# Side-chain changes in a minibinder against a HAD-IA family hydrolase

The target was a HAD-IA family hydrolase from Actinomycetes.

Target sequence: MEPAPPDCDDLAITAVVIDFFGTLTVSAPDHVWMDAAAASAAPLGLAAGQWRAALDASFVERATGAIGDLTQSFRELARRCGVSPSDDALAAACQARIQAQHTLFQFRPDVPAALAVLRERGFRLGLLSDCTAELPAAWSALAVAEFFDTAVFSCAEGIKKPDPAFFQVVCDRLGVEPGQCLYVGDGGSRELSGAAGVGMTAMMLRADDWHSNSAHDREDDWSGPEIGSFAELTTLIGTPGLSARSLLAHNQDRH

Starting binder sequence: GEEEKFREIAKEKFLEVFREYMDEGGKDMEKAAAKIVEFYYEFEKEFGESIELFDQFQDYAYDFLIKLLKGEDEEAIKEIFE

Modelled complex:
């Protein structure tokens, strides 16, 4: 690691990079994930628990695009479960998976307000999501997408959090240095340490519903800044141009 | 039904918020945004939770706030509800 001549904490924050699942969306309880798995398992003739386990075990592969698109991934996972589905059964399973996404895309009520305020203040907004192919396929149809200058998806890039290269992709697309970014996420995939490790200012969203099945990778040991809601975020940060140090000092004054 | 009733109430409220926003100089996005979120929570408290009405609110709120960011006029706001 090369030495940093000036302190990166002195760079002006001009962009906000935001996680998707559990951050923009509510933290879905485990039964929502199980119900989604059951819906796609049924056309394949698989028990919901077996299929859920295959989905969980393959998340890294699917989130980095290593086993192809949704159809290719589901064919491969069915094969690992001992079945060779017909094309019709496979199409039905993929359709069920896409349909289940609607229950996973429940956005927090204060999200549109917060994003509009951040845009009005002149922040550039980037999405950085560990996700499978369902999200990028739906993204352009989501109203939330209109607030973002760019969206970066792990399955499209072939890399995921907390790989430093993944955070750099969103910085490059926003035209900013990591030190100019405030990163907001719920701690999944150790994203907060990952963002801080490349020089972003990381802030945890710890909402009341935080307890998703992604807790295995969550940052229980995060001791940096946190917020309880997106409404709190817009109260804490000012206009673009404040340093990370000034922004964090503002947070501490809200006791 | 409930969706048409909500549409009519939301249209009246969003236009009220828009007019106040413009009367105050067309620059206080935070106040405008807070009022439409507050409206939804007050409606939800009074009439109960509904995923359909929440989705309908979200569609209106996103479209409204994007139009404010773009500096669109009152006729564009009315079109949200048409």
């Amino acid at each position: 690691m090369e030495p940093a001549p000036p302190d990166c904490d002195d760079l002006a924050i001009t962009a906000v990079v935001i996680d998707f699942f559990g951050t923009l969306t509510v933290s879905a309880p485990d039964h929502v994930w199980m119900d989604a798995a059951a819906a796609s398992a049924a056309p394949l003739g698989l028990a919901a628990g077996q299929w859920r386990a295959a989905l969980d075990a393959s998340f890294v592969e699917r989130a980095t695009g290593a086993i192809g698109d949704l159809t290719q991934s589901f064919r491969e996972l069915a094969r690992r479960c001992g079945v060779s589905p017909s094309d019709d059964a496979l199409a039905a399973a993929c359709q069920a998976r896409i349909q289940a996404q609607h229950t996973l895309f429940q956005f927090r009520p204060d999200v549109p307000a917060a994003l509009a305020v951040l845009r009005e203040r002149g922040f550039r907004l980037g999405l950085l999501s560990d996700c499978t192919a369902e999200l990028p396929a739906a993204w352009s149809a989501l109203a939330v997408a209109e607030f973002f200058d760019t969206a970066v998806f792990s399955c499209a890039e072939g890399i995921k959090k907390p790989d430093p290269a993944f955070f750099q992709v969103v910085c490059d697309r926003l035209g900013v240095e990591p030190g100019q970014c405030l990163y907001v996420g719920d701690g999944g995939s150790r994203e907060l340490s990952g963002a801080a490790g490349v020089g972003m200012t990381a802030m945890m969203l710890r909402a009341d519903d935080w307890h998703s099945n992604s807790a295995h990778d969550r940052e229980d040991d995060w001791s940096g800044p946190e917020i309880g809601s997106f409404a709190e975020l817009t109260t804490l940060i000012g206009t673009p141009g404040l340093s990370a140090r000034s922004l964090l000092a503002h947070n501490q004054d809200r006791h | 039904g409930e969706e048409e009733k909500f549409r009519e109430i939301a249209k009246e409220k969003f236009l009220e918020v828009f007019r106040e926003y413009m009367d105050e100089g067309g620059k206080d996005m935070e106040k405008a945004a807070a009022k439409i979120v507050e409206f939804y929570y007050e409606f939800e408290k009074e009439f109960g939770e509904s995923i359909e009405l929440f989705d309908q609110f979200q569609d209106y709120a996103y479209d409204f706030l994007i139009k404010l960011l773009k500096g669109e006029d009152e006729e564009a706001i009315k079109e949200i509800f048409e």

All structures and binding outcomes described here came from computation, and none was measured.

## 1. M29E

M29E was computed to be strongly unfavorable relative to the starting design. Met29, on the binder's second helix, had rested against target Ala116, Val117 and Glu120, whereas the variant had no reliable pose. A carboxylate probably suited neither the two nonpolar side chains nor the acidic one.

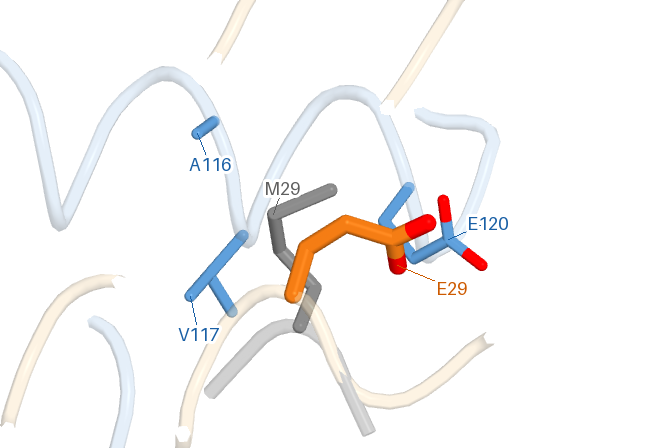
M29E laid onto the earlier pose, with the old side chain gray, the new one orange, and target Ala116, Val117 and Glu120 blue. Only one of the repeated predictions is pictured each time, with dashes for its possible hydrogen bonds; the text follows the consensus of the predictions, so the two can differ.

## 2. A33L and F54I

Together, A33L and F54I were computed to be highly unfavorable. Binder Ala33 had touched target Ala113, and binder Phe54, on the third helix, had met target Pro109. No convincing complex remained. Leucine may have been too large for the close approach to Ala113, though neither change was isolated.

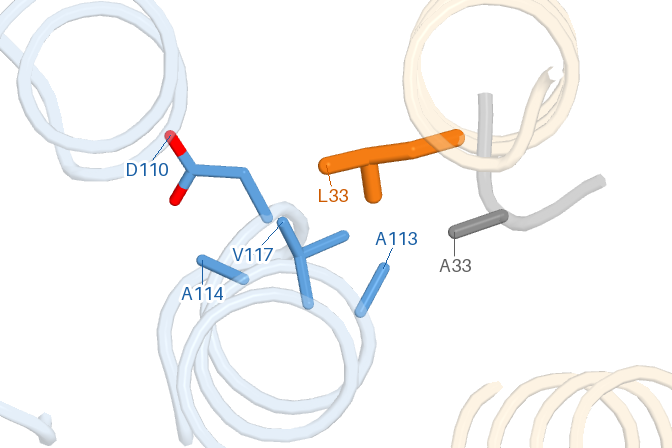
A33L beside target Asp110, Ala113, Ala114 and Val117.

## 3. Y62T and L65V

The variant with Y62T and L65V was computed to be unfavorable. On the binder's third helix, Thr62 kept the tyrosine's contacts with target Ala143 and Phe147 but lost Pro112 and Val144. Binder Val65 retained target Pro112 and Ala116 and added Phe147. Elsewhere, the binder gained contacts with target Gln106 and Phe107 while its Met29 left target Val117, suggesting that the two smaller side chains let it shift.

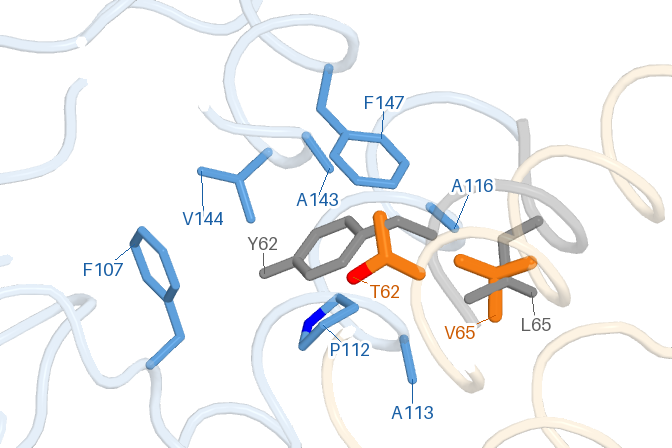
Y62T and L65V among target Pro112, Ala116, Ala143, Val144 and Phe147.

## 4. F54M and L65R

Pairing F54M with L65R was computed to be very unfavorable. The binder could no longer be placed reliably. Its Leu65 had lain against target Pro112 and Ala116, which offer nothing to balance an arginine's charge. That seemed the likelier problem, although replacing the binder's Phe54 ring beside target Pro109 may have contributed.

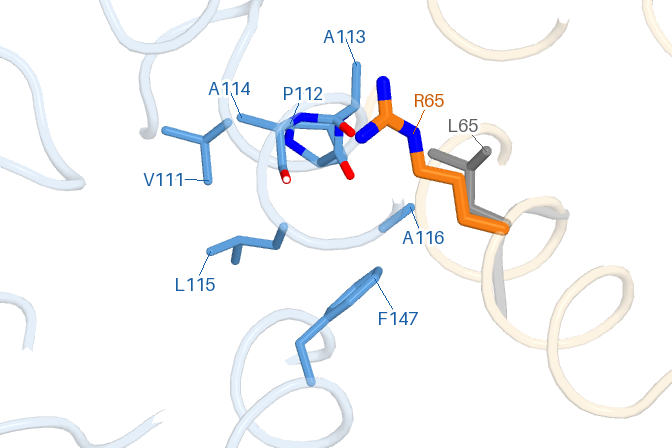
L65R laid onto the earlier pose, near target Pro112, Ala113, Ala116 and Phe147.

## 5. L69F

On its own, L69F was computed to be strongly unfavorable. Leu69, on the binder's third helix, had fitted among target Ala116, Arg119, Glu120 and Phe147, and phenylalanine left the pose uncertain. Since both residues are hydrophobic, the ring's bulk or rigid shape was probably responsible.

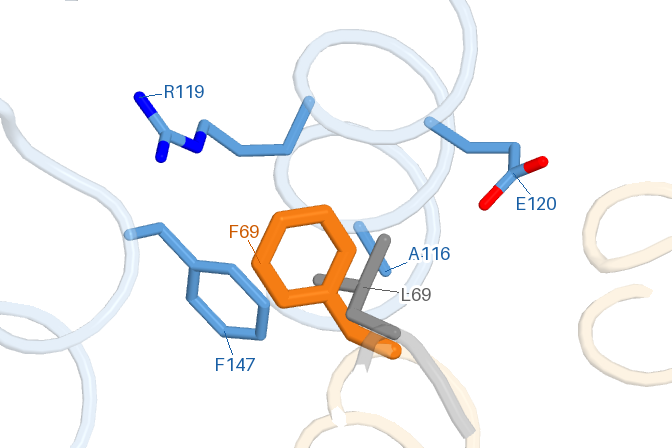
L69F with target Ala116, Arg119, Glu120 and Phe147.

## 6. M29H and I66Y

The combination of M29H and I66Y was computed to be unfavorable. The binder adopted a different pose, with its His29 against target Ala231. Binder residue 66 left target Glu146 and Phe147 and, as tyrosine, took over the Ala116, Val117 and Glu120 patch from residue 29, hydrogen bonding to Glu120. The new bond apparently did not make up for losing the original arrangement.

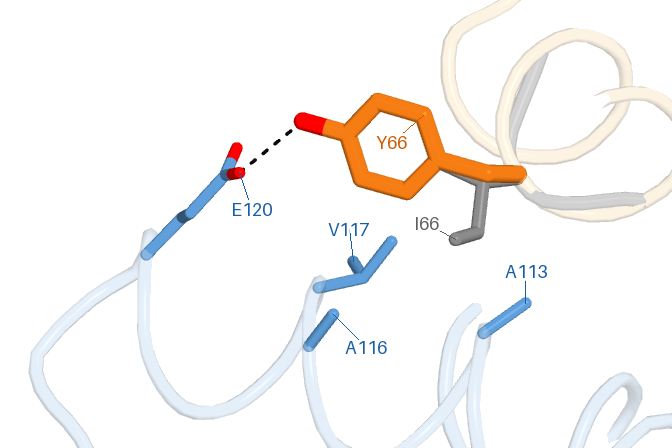
I66Y near target Ala116, Val117 and Glu120, with the old binder laid onto the new pose.

## 7. Y62S

Y62S was computed to be strongly favorable, and this variant became the working design. Serine still touched target Ala143 and Phe147 but gave up Pro112 and Val144. Binder Gln58 now reached target Pro112 and binder Leu65 reached target Phe147, while binder Tyr41 lost target Pro109.

The tyrosine had plausibly kept its neighbors from settling against the target. Threonine had also removed that bulk in variant 3, but the accompanying L65V could have masked any benefit.

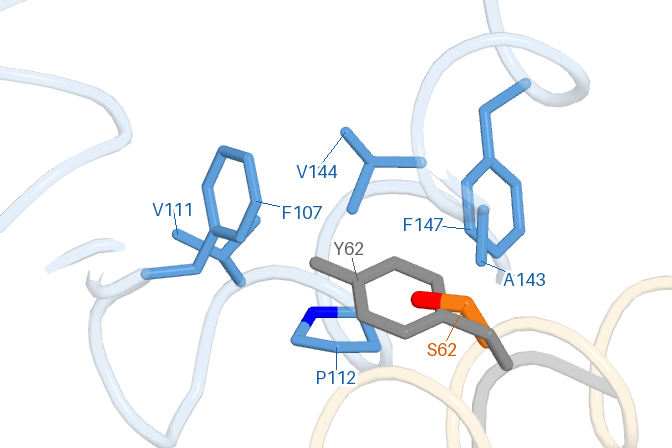
Y62S facing target Pro112, Ala143, Val144 and Phe147.

## 8. V37T and L69Y

Adding V37T and L69Y to the working design was computed to be highly unfavorable, and no dependable pose emerged. Binder Val37 had only grazed target Pro109, Asp110 and Ala113, whereas binder Leu69 had been seated among Ala116, Arg119, Glu120 and Phe147. The resemblance to L69F pointed to the aromatic ring, without excluding a cost from the more polar threonine.

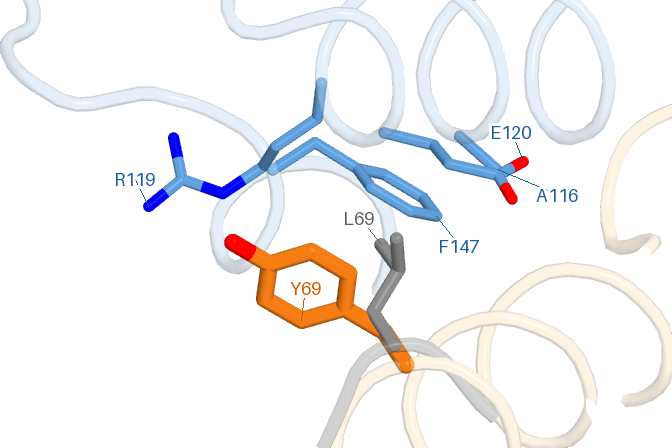
L69Y beside target Ala116, Arg119, Glu120 and Phe147.

## 9. M29F and E30D

M29F with E30D was computed to be very unfavorable. Binder Met29 had covered target Ala116, Val117 and Glu120, while binder Glu30 had leaned on Val117 and formed a salt bridge with target Arg121. Aspartate preserves the charge with less reach, and phenylalanine adds bulk, but the resulting complex was too uncertain to show which mattered.

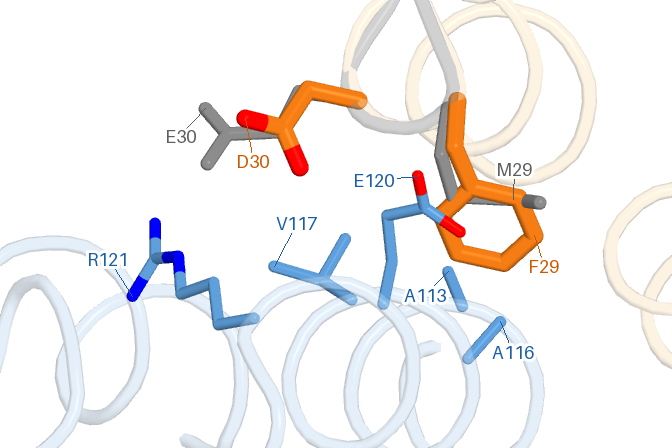
M29F and E30D laid onto the earlier pose, near target Ala116, Val117, Glu120 and Arg121.

## 10. D23A and D55Q

D23A and D55Q were jointly computed to be favorable, and both were carried forward. Position 23, on the binder's first helix, made no persistent target contact before or after. On its third helix, Asp55 had merely brushed target Gln106, whereas Gln55 hydrogen bonded to the backbone of target His102. Glutamine is longer and can donate a hydrogen bond, a plausible explanation, although its effect was not separated from that of D23A.

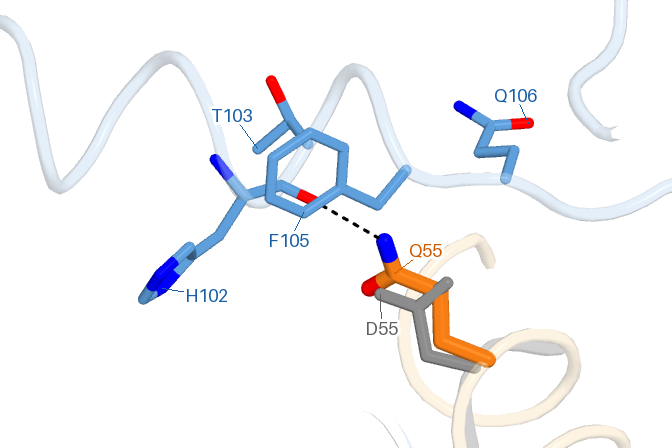
D55Q with target His102, Thr103, Phe105 and Gln106.

## 11. Q58R

The single change Q58R was computed to be strongly unfavorable. Binder Gln58 had hydrogen bonded to the backbone of target loop residues Phe107 and Arg108, while lying against Phe107 and Pro112. Arginine kept only the packing with Phe107. An amide can both donate and accept hydrogen bonds, and the longer, donor-only arginine probably could not match the loop's geometry.

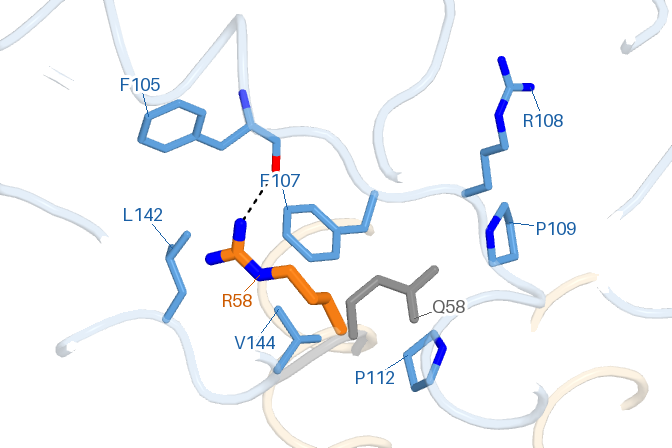
Q58R beside target Phe107, Arg108, Pro109 and Pro112.

## 12. E30Y and Y40V

Introducing E30Y and Y40V was computed to be unfavorable. Binder Tyr30 still met target Val117, but the salt bridge to Arg121 was gone. Val40, on the binder's second helix, touched target Pro109 as the tyrosine had, while binder Gln58 lost target Pro112. Losing the charge pair was one likely cost, and the smaller side chain at 40 may have been another.

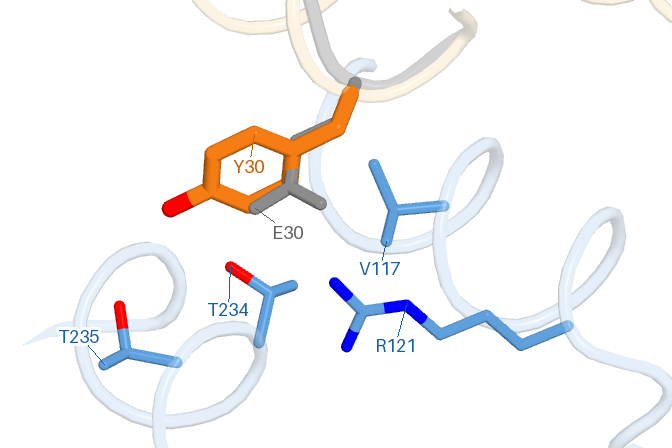
E30Y near target Val117, Arg121, Thr234 and Thr235.

## 13. E30D and Y40R

The E30D and Y40R variant was computed to be highly unfavorable. Binder Asp30 preserved the salt bridge with target Arg121 but no longer touched Val117. Binder Arg40 stayed on target Pro109, and a salt bridge between binder Lys70 and target Glu146 disappeared. Keeping the charge at 30 was thus not enough here, although either change could have caused the decline.

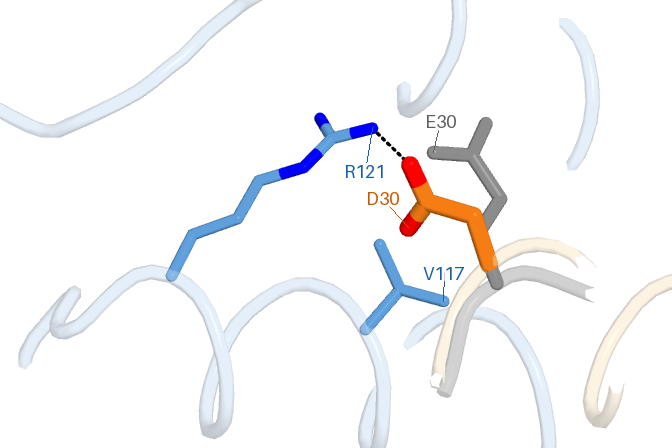
E30D with target Val117 and Arg121.

## 14. A33I

By itself, A33I was computed to be very unfavorable. Binder residue 33 moved from target Ala113 to Ala231 and Thr234. Binder Met29 lost target Ala116 and Val117, and binder Glu30 also came off Val117. Taken with the leucine in variant 2, this suggested that a large side chain here pushed the second helix out of place.

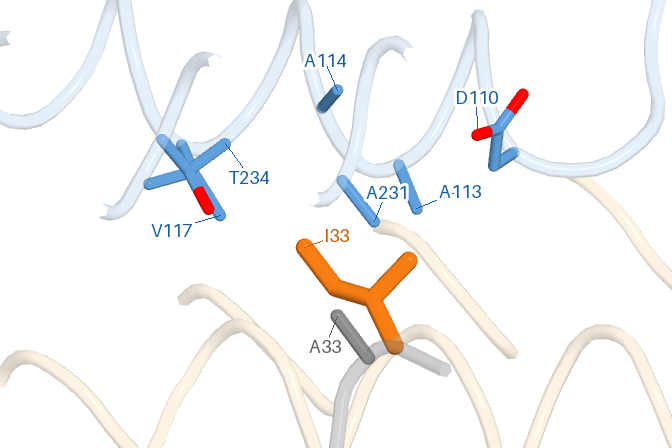
A33I near target Ala113, Val117, Ala231 and Thr234, with the old binder laid onto the new pose.

## 15. L69V

L69V was computed to be unfavorable. Valine kept target Ala116 and Arg119 but fell short of Glu120 and Phe147, and binder Ser62 also lost Phe147. The shorter side chain seemed to underfill the site, at a smaller cost than the apparent crowding by an aromatic ring.

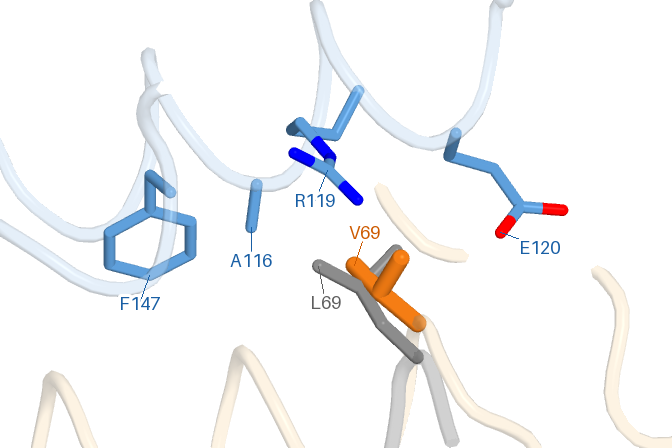
L69V among target Ala116, Arg119, Glu120 and Phe147.

## 16. I9E and M29F

Combined, I9E and M29F were computed to be favorable, and both entered the working design. Position 9, on the binder's first helix, had no lasting target contact in either form. Binder Phe29 covered target Ala116, Val117 and Glu120, as methionine had. Binder Leu65 gained target Ala113, although binder Glu30 came close to the like-charged target Glu120.

The ring may have covered this patch more fully, but I9E could also have contributed. In hindsight, the result cast suspicion on E30D in variant 9.

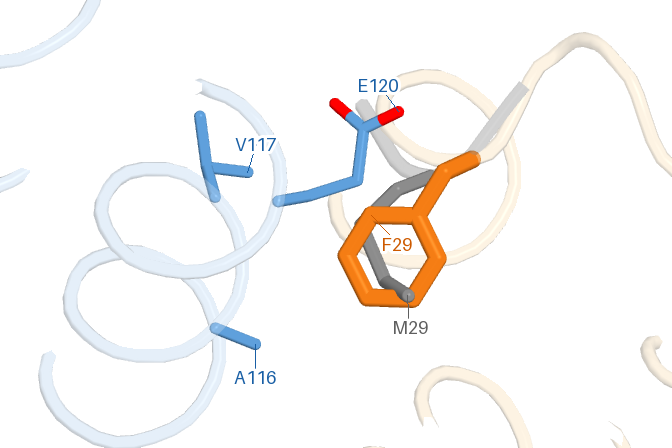
M29F against target Ala116, Val117 and Glu120.

## 17. L65V

Made alone, L65V was computed to be strongly unfavorable. Binder Leu65 had spanned target Pro112, Ala113, Ala116 and Phe147, and with valine no trustworthy pose was found. Valine's shorter reach and weaker preference for helices could both have mattered. They may also have burdened variant 3, although valine had still contacted the target in that background.

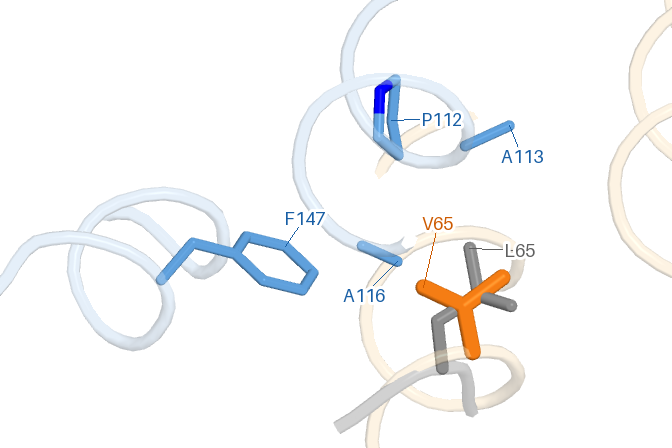
L65V with target Pro112, Ala113, Ala116 and Phe147.

## 18. E24D and L69M

E24D with L69M was computed to be about neutral, and neither was kept. Binder position 24 had no consistent target contact either way. Binder Met69 retained target Ala116 and Phe147 and exchanged Glu120 for Arg119, while binder Glu30 no longer sat close to target Glu120. Flexible, nonpolar methionine appeared to fill roughly the same space as leucine.

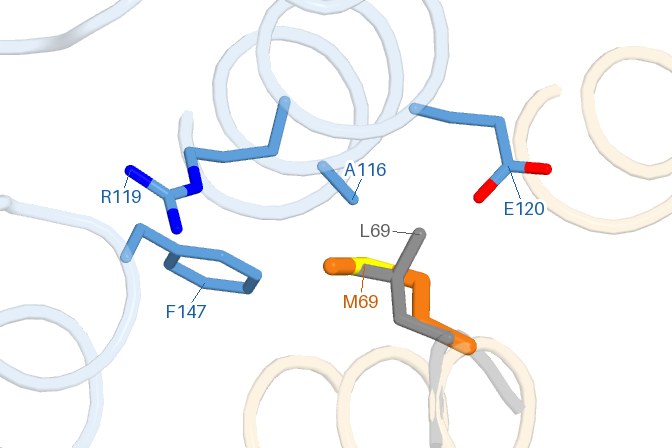
L69M beside target Ala116, Arg119, Glu120 and Phe147.

## The final design and what the predictions favored

Variant 16 was the best overall, carrying I9E, D23A, M29F, D55Q and Y62S. Relative to the start, this set of changes was computed to be strongly favorable.

Final binder sequence: GEEEKFREEAKEKFLEVFREYMAEGGKDFEKAAAKIVEFYYEFEKEFGESIELFQQFQDYASDFLIKLLKGEDEEAIKEIFE

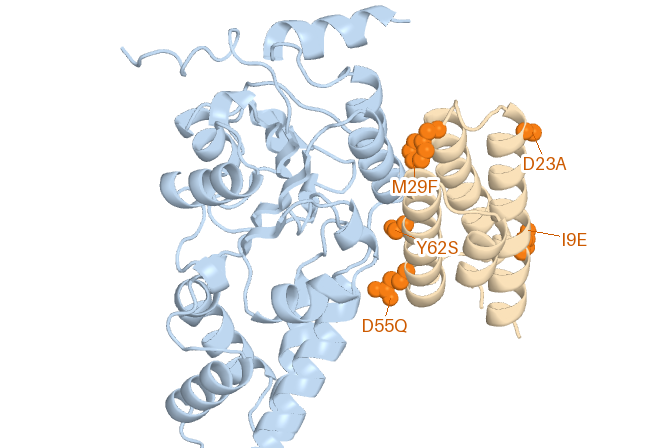
The whole final complex, with the target pale blue, the binder pale orange and the side chains that differ from the start as orange spheres.

The predictions favored a closely fitted nonpolar center over target Pro112, Ala113, Ala116, Val117 and Phe147. On the binder, that meant leucine at 65, leucine or methionine at 69, and phenylalanine or methionine at 29, with small residues at the apparent tight spots: alanine at 33 and serine at 62. Binder Ile66 extended the packing across target Glu146 and Phe147, and binder Tyr40 and Tyr41 covered target Pro109.

Around that center, the preferred polar residues appeared to need both suitable chemistry and suitable length. Binder glutamines at 55 and 58 hydrogen bonded to the target backbone, and glutamate at 30 reached both target Val117 and Arg121. The predictions argued against charge at binder positions 29 and 65, bulk at 33 and 62, arginine at 58, aromatic rings at 69, and shortening either Leu65 or Leu69 to valine.